Designing a minibinder against a bacterial BsuPI domain protein

The site on this intracellular proteinase inhibitor BsuPI domain-containing protein poses a mixed chemical problem. It offers a beta strand with backbone groups available for pairing, flanked by small, greasy and charged side chains. A binder has to cover the nonpolar parts while replacing the hydrogen bonds that polar groups give up with water.

Target sequence: MTKYPAKRSTSPFVMHNRFIIPLLVAATLAFARGSAPHKSAAKLPELSKEQKKAAVATSFAVDAANGVNFRLDVRNNTNKMLELRFRNGQTHDFYLLDSSGKEVYRWSKGKMFTQTVQNRLVKAKESTVFANRMDSSRMHGRYTAVAVLTSDNHPLEQRVEFALR

Starting binder, 89 residues: DEEDEELPLTRDETEEILREEQEDFESAEPPAGREQLRAHMARAYAALRDPRATVRVTLSPPNERGQRSLTISLTDADGRPLVLAWLVA

All structures and outcomes here are computed, so each verdict reflects a prediction about the interface and no affinity has been measured. At the start, the binder's third strand pairs with the target backbone between T58 and A64, and its two helices lie against neighboring side chains. Swaps are always in the binder, and each variant is compared with the baseline, the best design up to that point.

The first variant is F25E is written here as F25->E, and it comes with two more swaps, giving F25->E + A28->S + L82->N. In the first helix, F25 covers target A57, T58, S59, D73 and R75, and A28 rests on target R75 and E126. On the third strand, L82 lies against target D63. The variant ranks lower. E25 hydrogen-bonds to target S59 but sits near the like charge of D73, S28 bonds to target S127, and N82 hardly reaches the surface. The polar contacts probably fail to repay the lost packing.

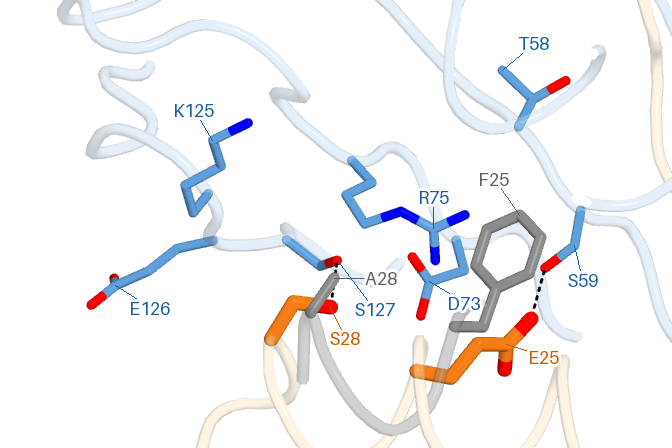
F25->E and A28->S near target S59, D73, R75, E126 and S127, with old side chains gray, new ones orange and target residues blue. Only one of the repeated predictions is pictured each time, with dashes for its possible hydrogen bonds; a bond that most other predictions lack is treated as absent in the text.

Q36->M + G79->P changes a second-helix glutamine that hydrogen-bonds to target R71 and a third-strand glycine that grazes target R165. The predicted effect is strongly negative, and no reliable pose emerges. Methionine cannot replace that bond and proline restricts the backbone, so either could be responsible.

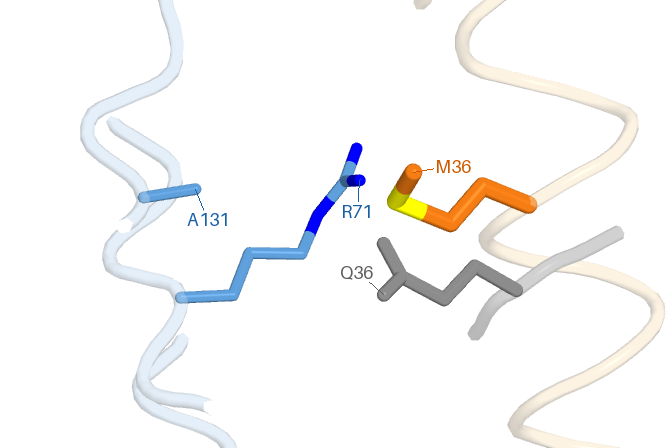
Q36->M with target R71 and A131.

I17->L alters a first-helix residue with no consistent target contact. It ranks far higher and becomes the baseline. The pose shifts, yet L17 also lacks a lasting contact. Leucine's greater preference for helices may contribute, but the contacts do not explain the gain.

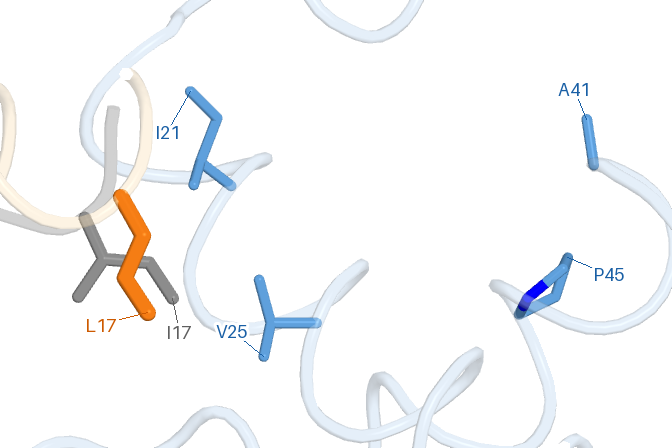
I17->L with target I21, V25, A41 and P45.

In L9->F + L37->A + R43->K, loop residue L9 starts without a regular partner. In the second helix, L37 brushes target R71, while R43 forms a salt bridge with target D63 and leans on A65. The combination is predicted to be harmful. F9 reaches target L44 and K43 of the binder keeps the bridge, but the A65 packing goes, as does binder H40's bond to D63. Poorer coverage around D63 may outweigh the additions elsewhere.

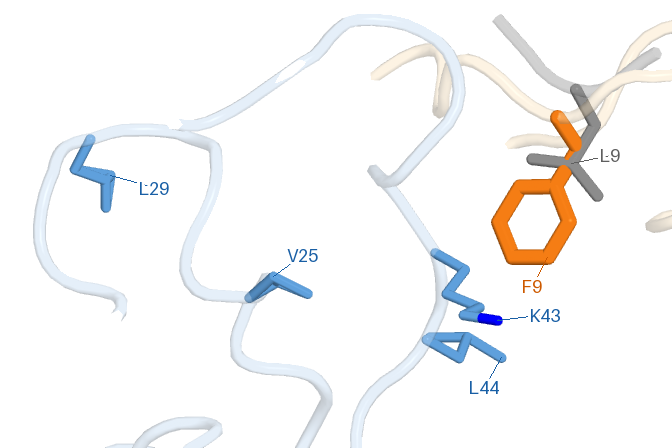
L9->F with target V25, L29, K43 and L44.

L70->I, on the second strand, replaces a residue with no steady partner. It is predicted to be harmless, and the baseline stays. I70 meets target L44 and binder D24 gains a salt bridge to target K52, while contacts at target D63 and A65 are lost, perhaps an even trade.

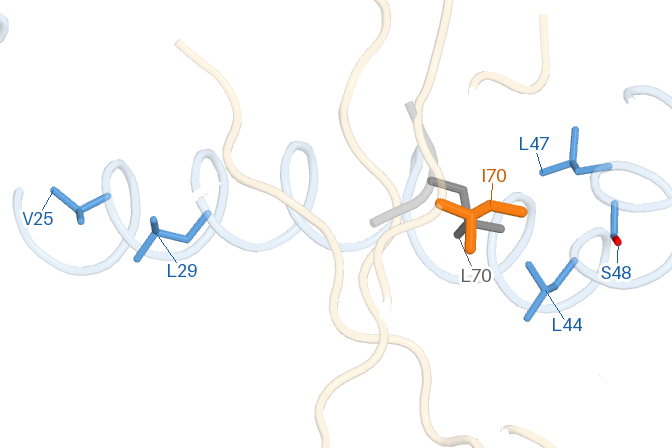
L70->I with target V25, L29, L44, L47 and S48.

E16->Y puts an aromatic ring at a first-helix position that has no stable target contact. The variant ranks far lower and cannot be placed with confidence. No lost contact accounts for this.

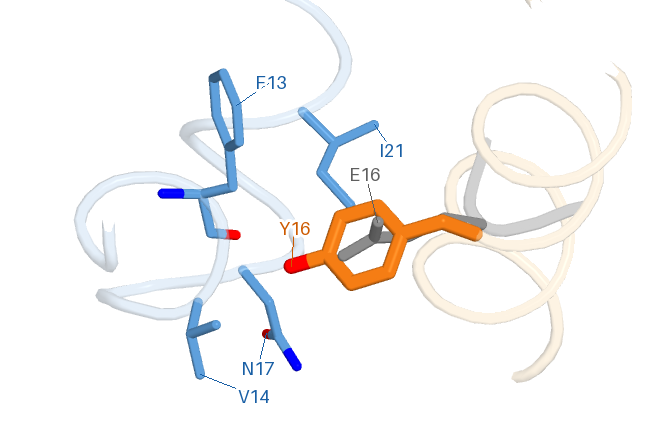
E16->Y laid onto the earlier pose, with target F13, V14, N17 and I21.

F25->K + A28->S + W86->R replaces the two helix residues that lie on target R75, along with a third-strand tryptophan that packs against and bonds to target S59. The predicted effect is strongly negative. The binder adopts a different pose, with K25 and S28 out of contact and R86 just grazing target Q115. Losing two rings together plausibly removes much of what locates the binder.

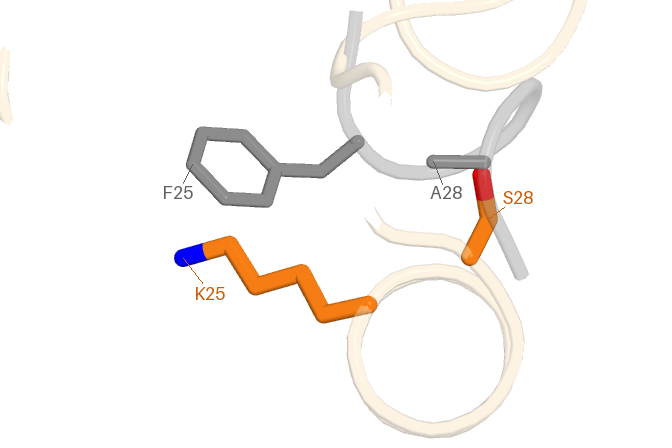
F25->K and A28->S, with the old binder laid onto the new pose and no target residue near enough to draw.

G33->D adds a side chain to a loop residue whose backbone bonds to target R71. The ranking is essentially unchanged, so the swap is dropped. The bond survives and the aspartate touches target V129, suggesting that this contact does not require glycine.

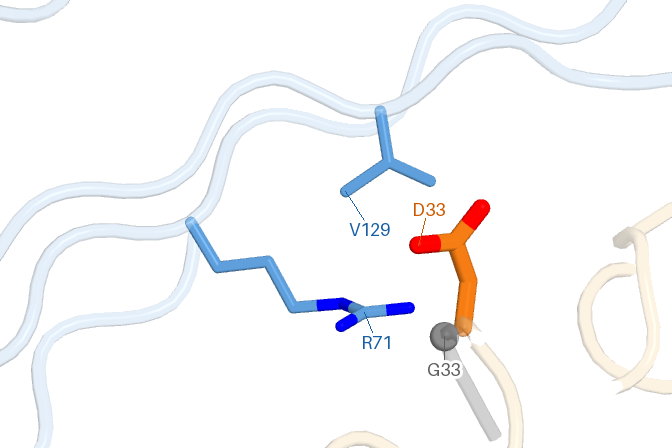
G33->D with target R71 and V129.

L70->F tries a larger group at the second-strand position that lacks a steady contact. The predicted effect is neutral and L70 stays. Like isoleucine, phenylalanine reaches target L44, so touching that residue from here seems to add little.

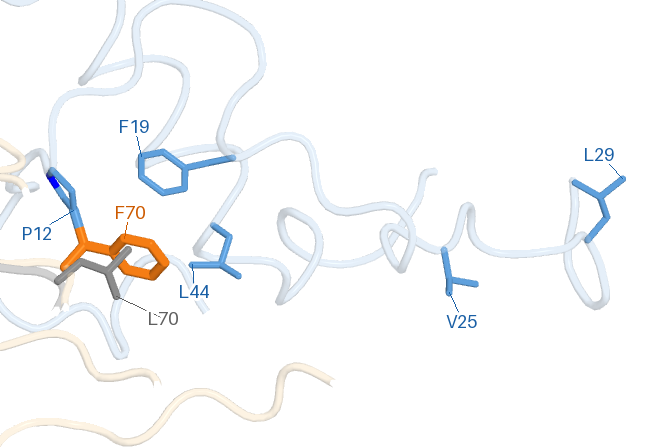
L70->F with target P12, F19, V25, L29 and L44.

R11->L removes a first-helix charge with no persistent partner on the target. It is predicted to be harmful. L11 finds no partner either, and although the shifted pose brings binder E16 onto target F19, the contacts leave the decline unexplained.

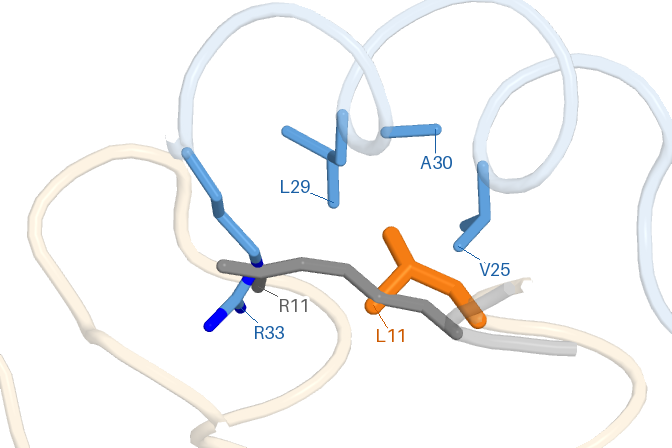
R11->L, with the old binder laid onto the new pose, and target V25, L29, A30 and R33.

E5->S + R11->E reverses that charge and removes an acid from the opening loop, where E5 also has no steady contact. This variant ranks far lower, with no trustworthy pose. Since both replacements of R11 accompany a decline, the arginine may help stabilize its acid-rich helix, though E5->S could contribute here.

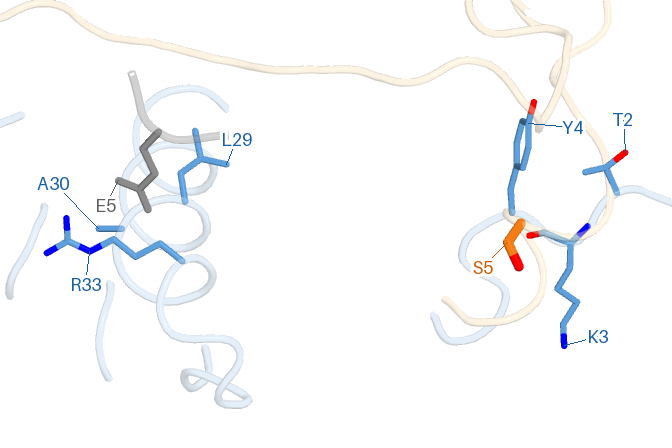
E5->S laid onto the earlier pose, with target T2, K3, Y4, L29, A30 and R33.

L48->V shortens a second-helix residue that makes no regular target contact. The predicted effect is negative. V48 makes none either, and binder R43 slips off target A65. Beta-branched valine suits helices poorly, so the cost may arise within the binder.

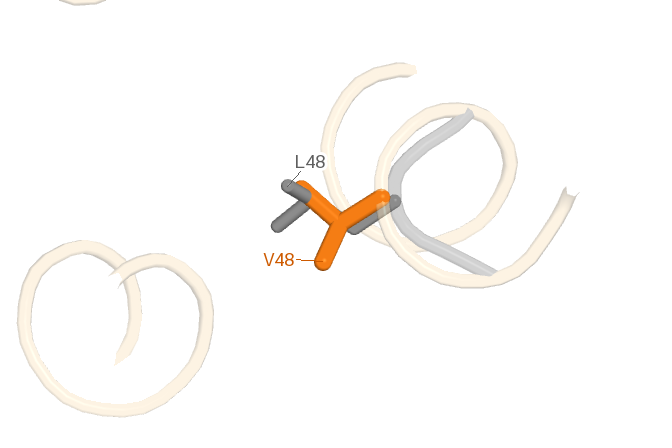
L48->V, with the old binder laid onto the new pose and no target residue close enough to show.

A47->M + L84->Q pairs a second-helix position that has no lasting contact with a third-strand leucine resting on target A61. It is predicted to be helpful, and both swaps enter the baseline. Q84 keeps the packing and adds a hydrogen bond to target S59, although binder G33 and H40 lose their bonds. Glutamine's nonpolar stem and polar tip seem suited to an alanine beside a serine, but M47, still out of contact, may also help.

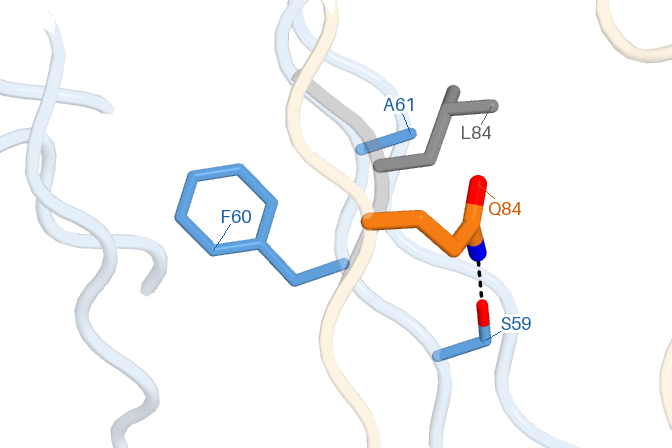
L84->Q with target S59, F60 and A61.

In E29->D + L82->V + A85->V, loop residue E29 bridges to target R71 while lying near the like-charged D73. L82 packs on target D63, and the backbone of A85 bonds to target F60 and Q158. The variant ranks about level and is not kept. D29 retains both the attraction and the repulsion, V82 mostly withdraws, and V85 exchanges the Q158 bond for packing on target V160. Gains and losses appear to cancel.

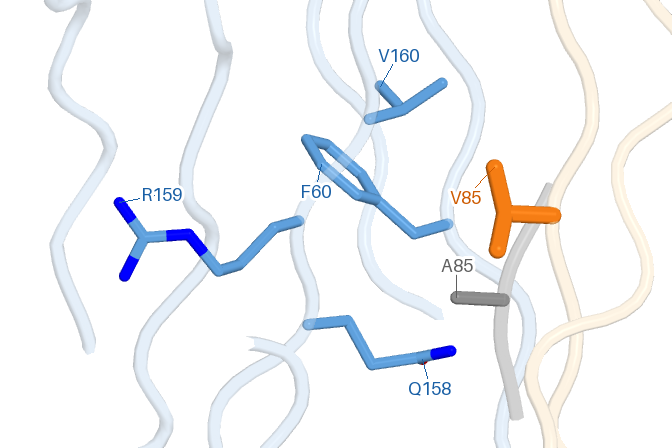
A85->V with target F60, Q158, R159 and V160.

A28->E + R43->M changes the alanine tucked against target R75 and E126 and the arginine that bridges to target D63. It is predicted to be very harmful, and the pose becomes uncertain. Methionine cannot form the salt bridge, and glutamate may crowd or repel target E126, but the two effects cannot be separated.

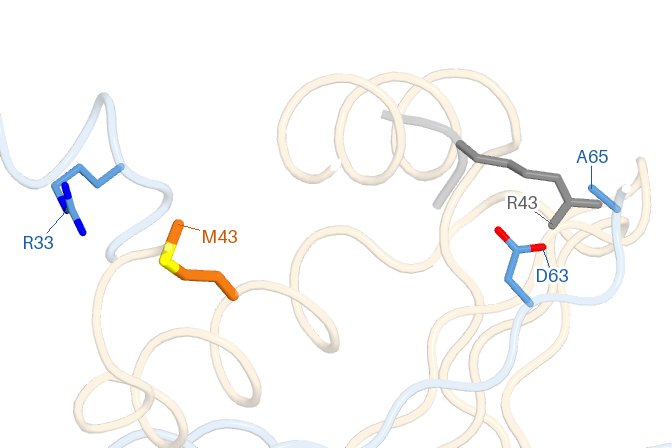
R43->M laid onto the earlier pose, with target R33, D63 and A65.

E29->S + L37->A + E64->D replaces the glutamate between target R71 and D73, the leucine that skims R71, and a loop residue without a steady partner. It ranks higher, and all three swaps are carried forward. S29 hydrogen-bonds to R71 without putting a charge beside D73, which may be the advantage. Binder L17 and P30 now pack on target L44 and V129, and G33 regains its bond to R71, while Q36 loses its own. No single swap can be credited.

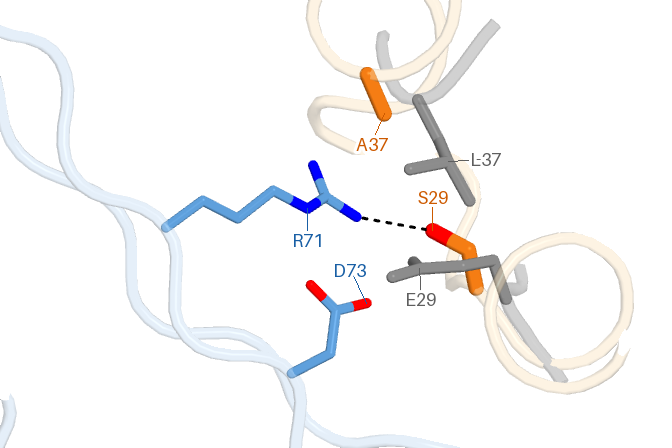
E29->S and L37->A, with the old binder laid onto the new pose, and target R71 and D73.

E2->Y + E5->M + E20->L removes three acids. In the opening loop, E2 has no regular contact and E5 now bridges to target K43, while first-helix E20 grazes target K52. The predicted effect is neutral, leaving the baseline as it is. Y2 meets target R33 and M5 meets T28 and A32, but the bridge and packing on target L47 and E50 disappear. The binder seems only to exchange peripheral contacts.

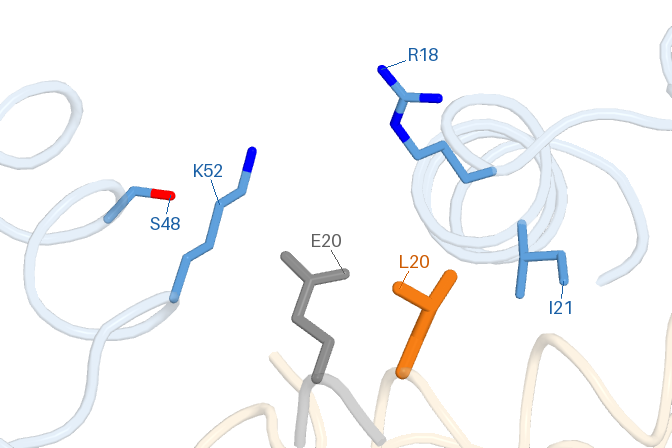
E20->L with target R18, I21, S48 and K52.

L7->Y + F25->K + L82->M changes a loop leucine on target L44, the ring spanning target A57 to R75, and the leucine on target D63. It ranks far lower. Y7 moves to target L47 and M82 stays on D63. K25 bridges to target D73 but approaches the positive R71 and loses the ring's broad packing, a likely cause of the decline.

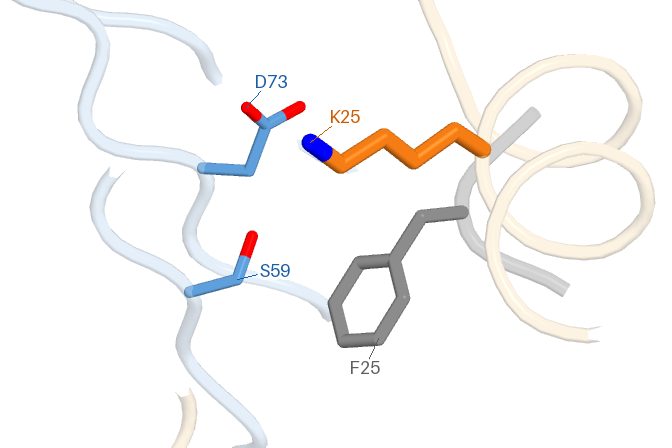
F25->K, with the old binder laid onto the new pose, and target S59 and D73.

The best design overall carries I17->L + E29->S + L37->A + A47->M + E64->D + L84->Q. It ranks far higher than the start, and its interface is predicted with confidence.

Final binder: DEEDEELPLTRDETEELLREEQEDFESASPPAGREQARAHMARAYAMLRDPRATVRVTLSPPNDRGQRSLTISLTDADGRPLVQAWLVA

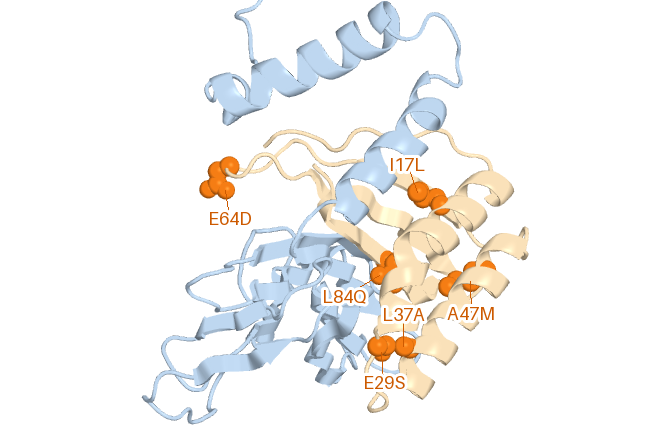
The whole final complex, with the target pale blue, the binder pale orange and side chains that differ from the start as orange spheres.

The predictions favor a binder whose P81, V83 and A85 pair with the backbone of target A64, V62 and F60. Alongside that strand, they favor a broad ring at binder position 25, small alanine at 28, arginine at 43 for target D63, and tryptophan at 86 over target S59. These preferences rest on combined swaps, as does the case for neutral hydrogen-bonding side chains at 29, facing target R71, and 84, facing target S59. The clearest single preference is leucine over isoleucine at 17, while positions 33 and 70 tolerate the changes tried.

The models argue against replacing F25 with either charge, and against assuming that a residue without target contacts is free to change: R11->L, E16->Y and L48->V each rank lower on their own.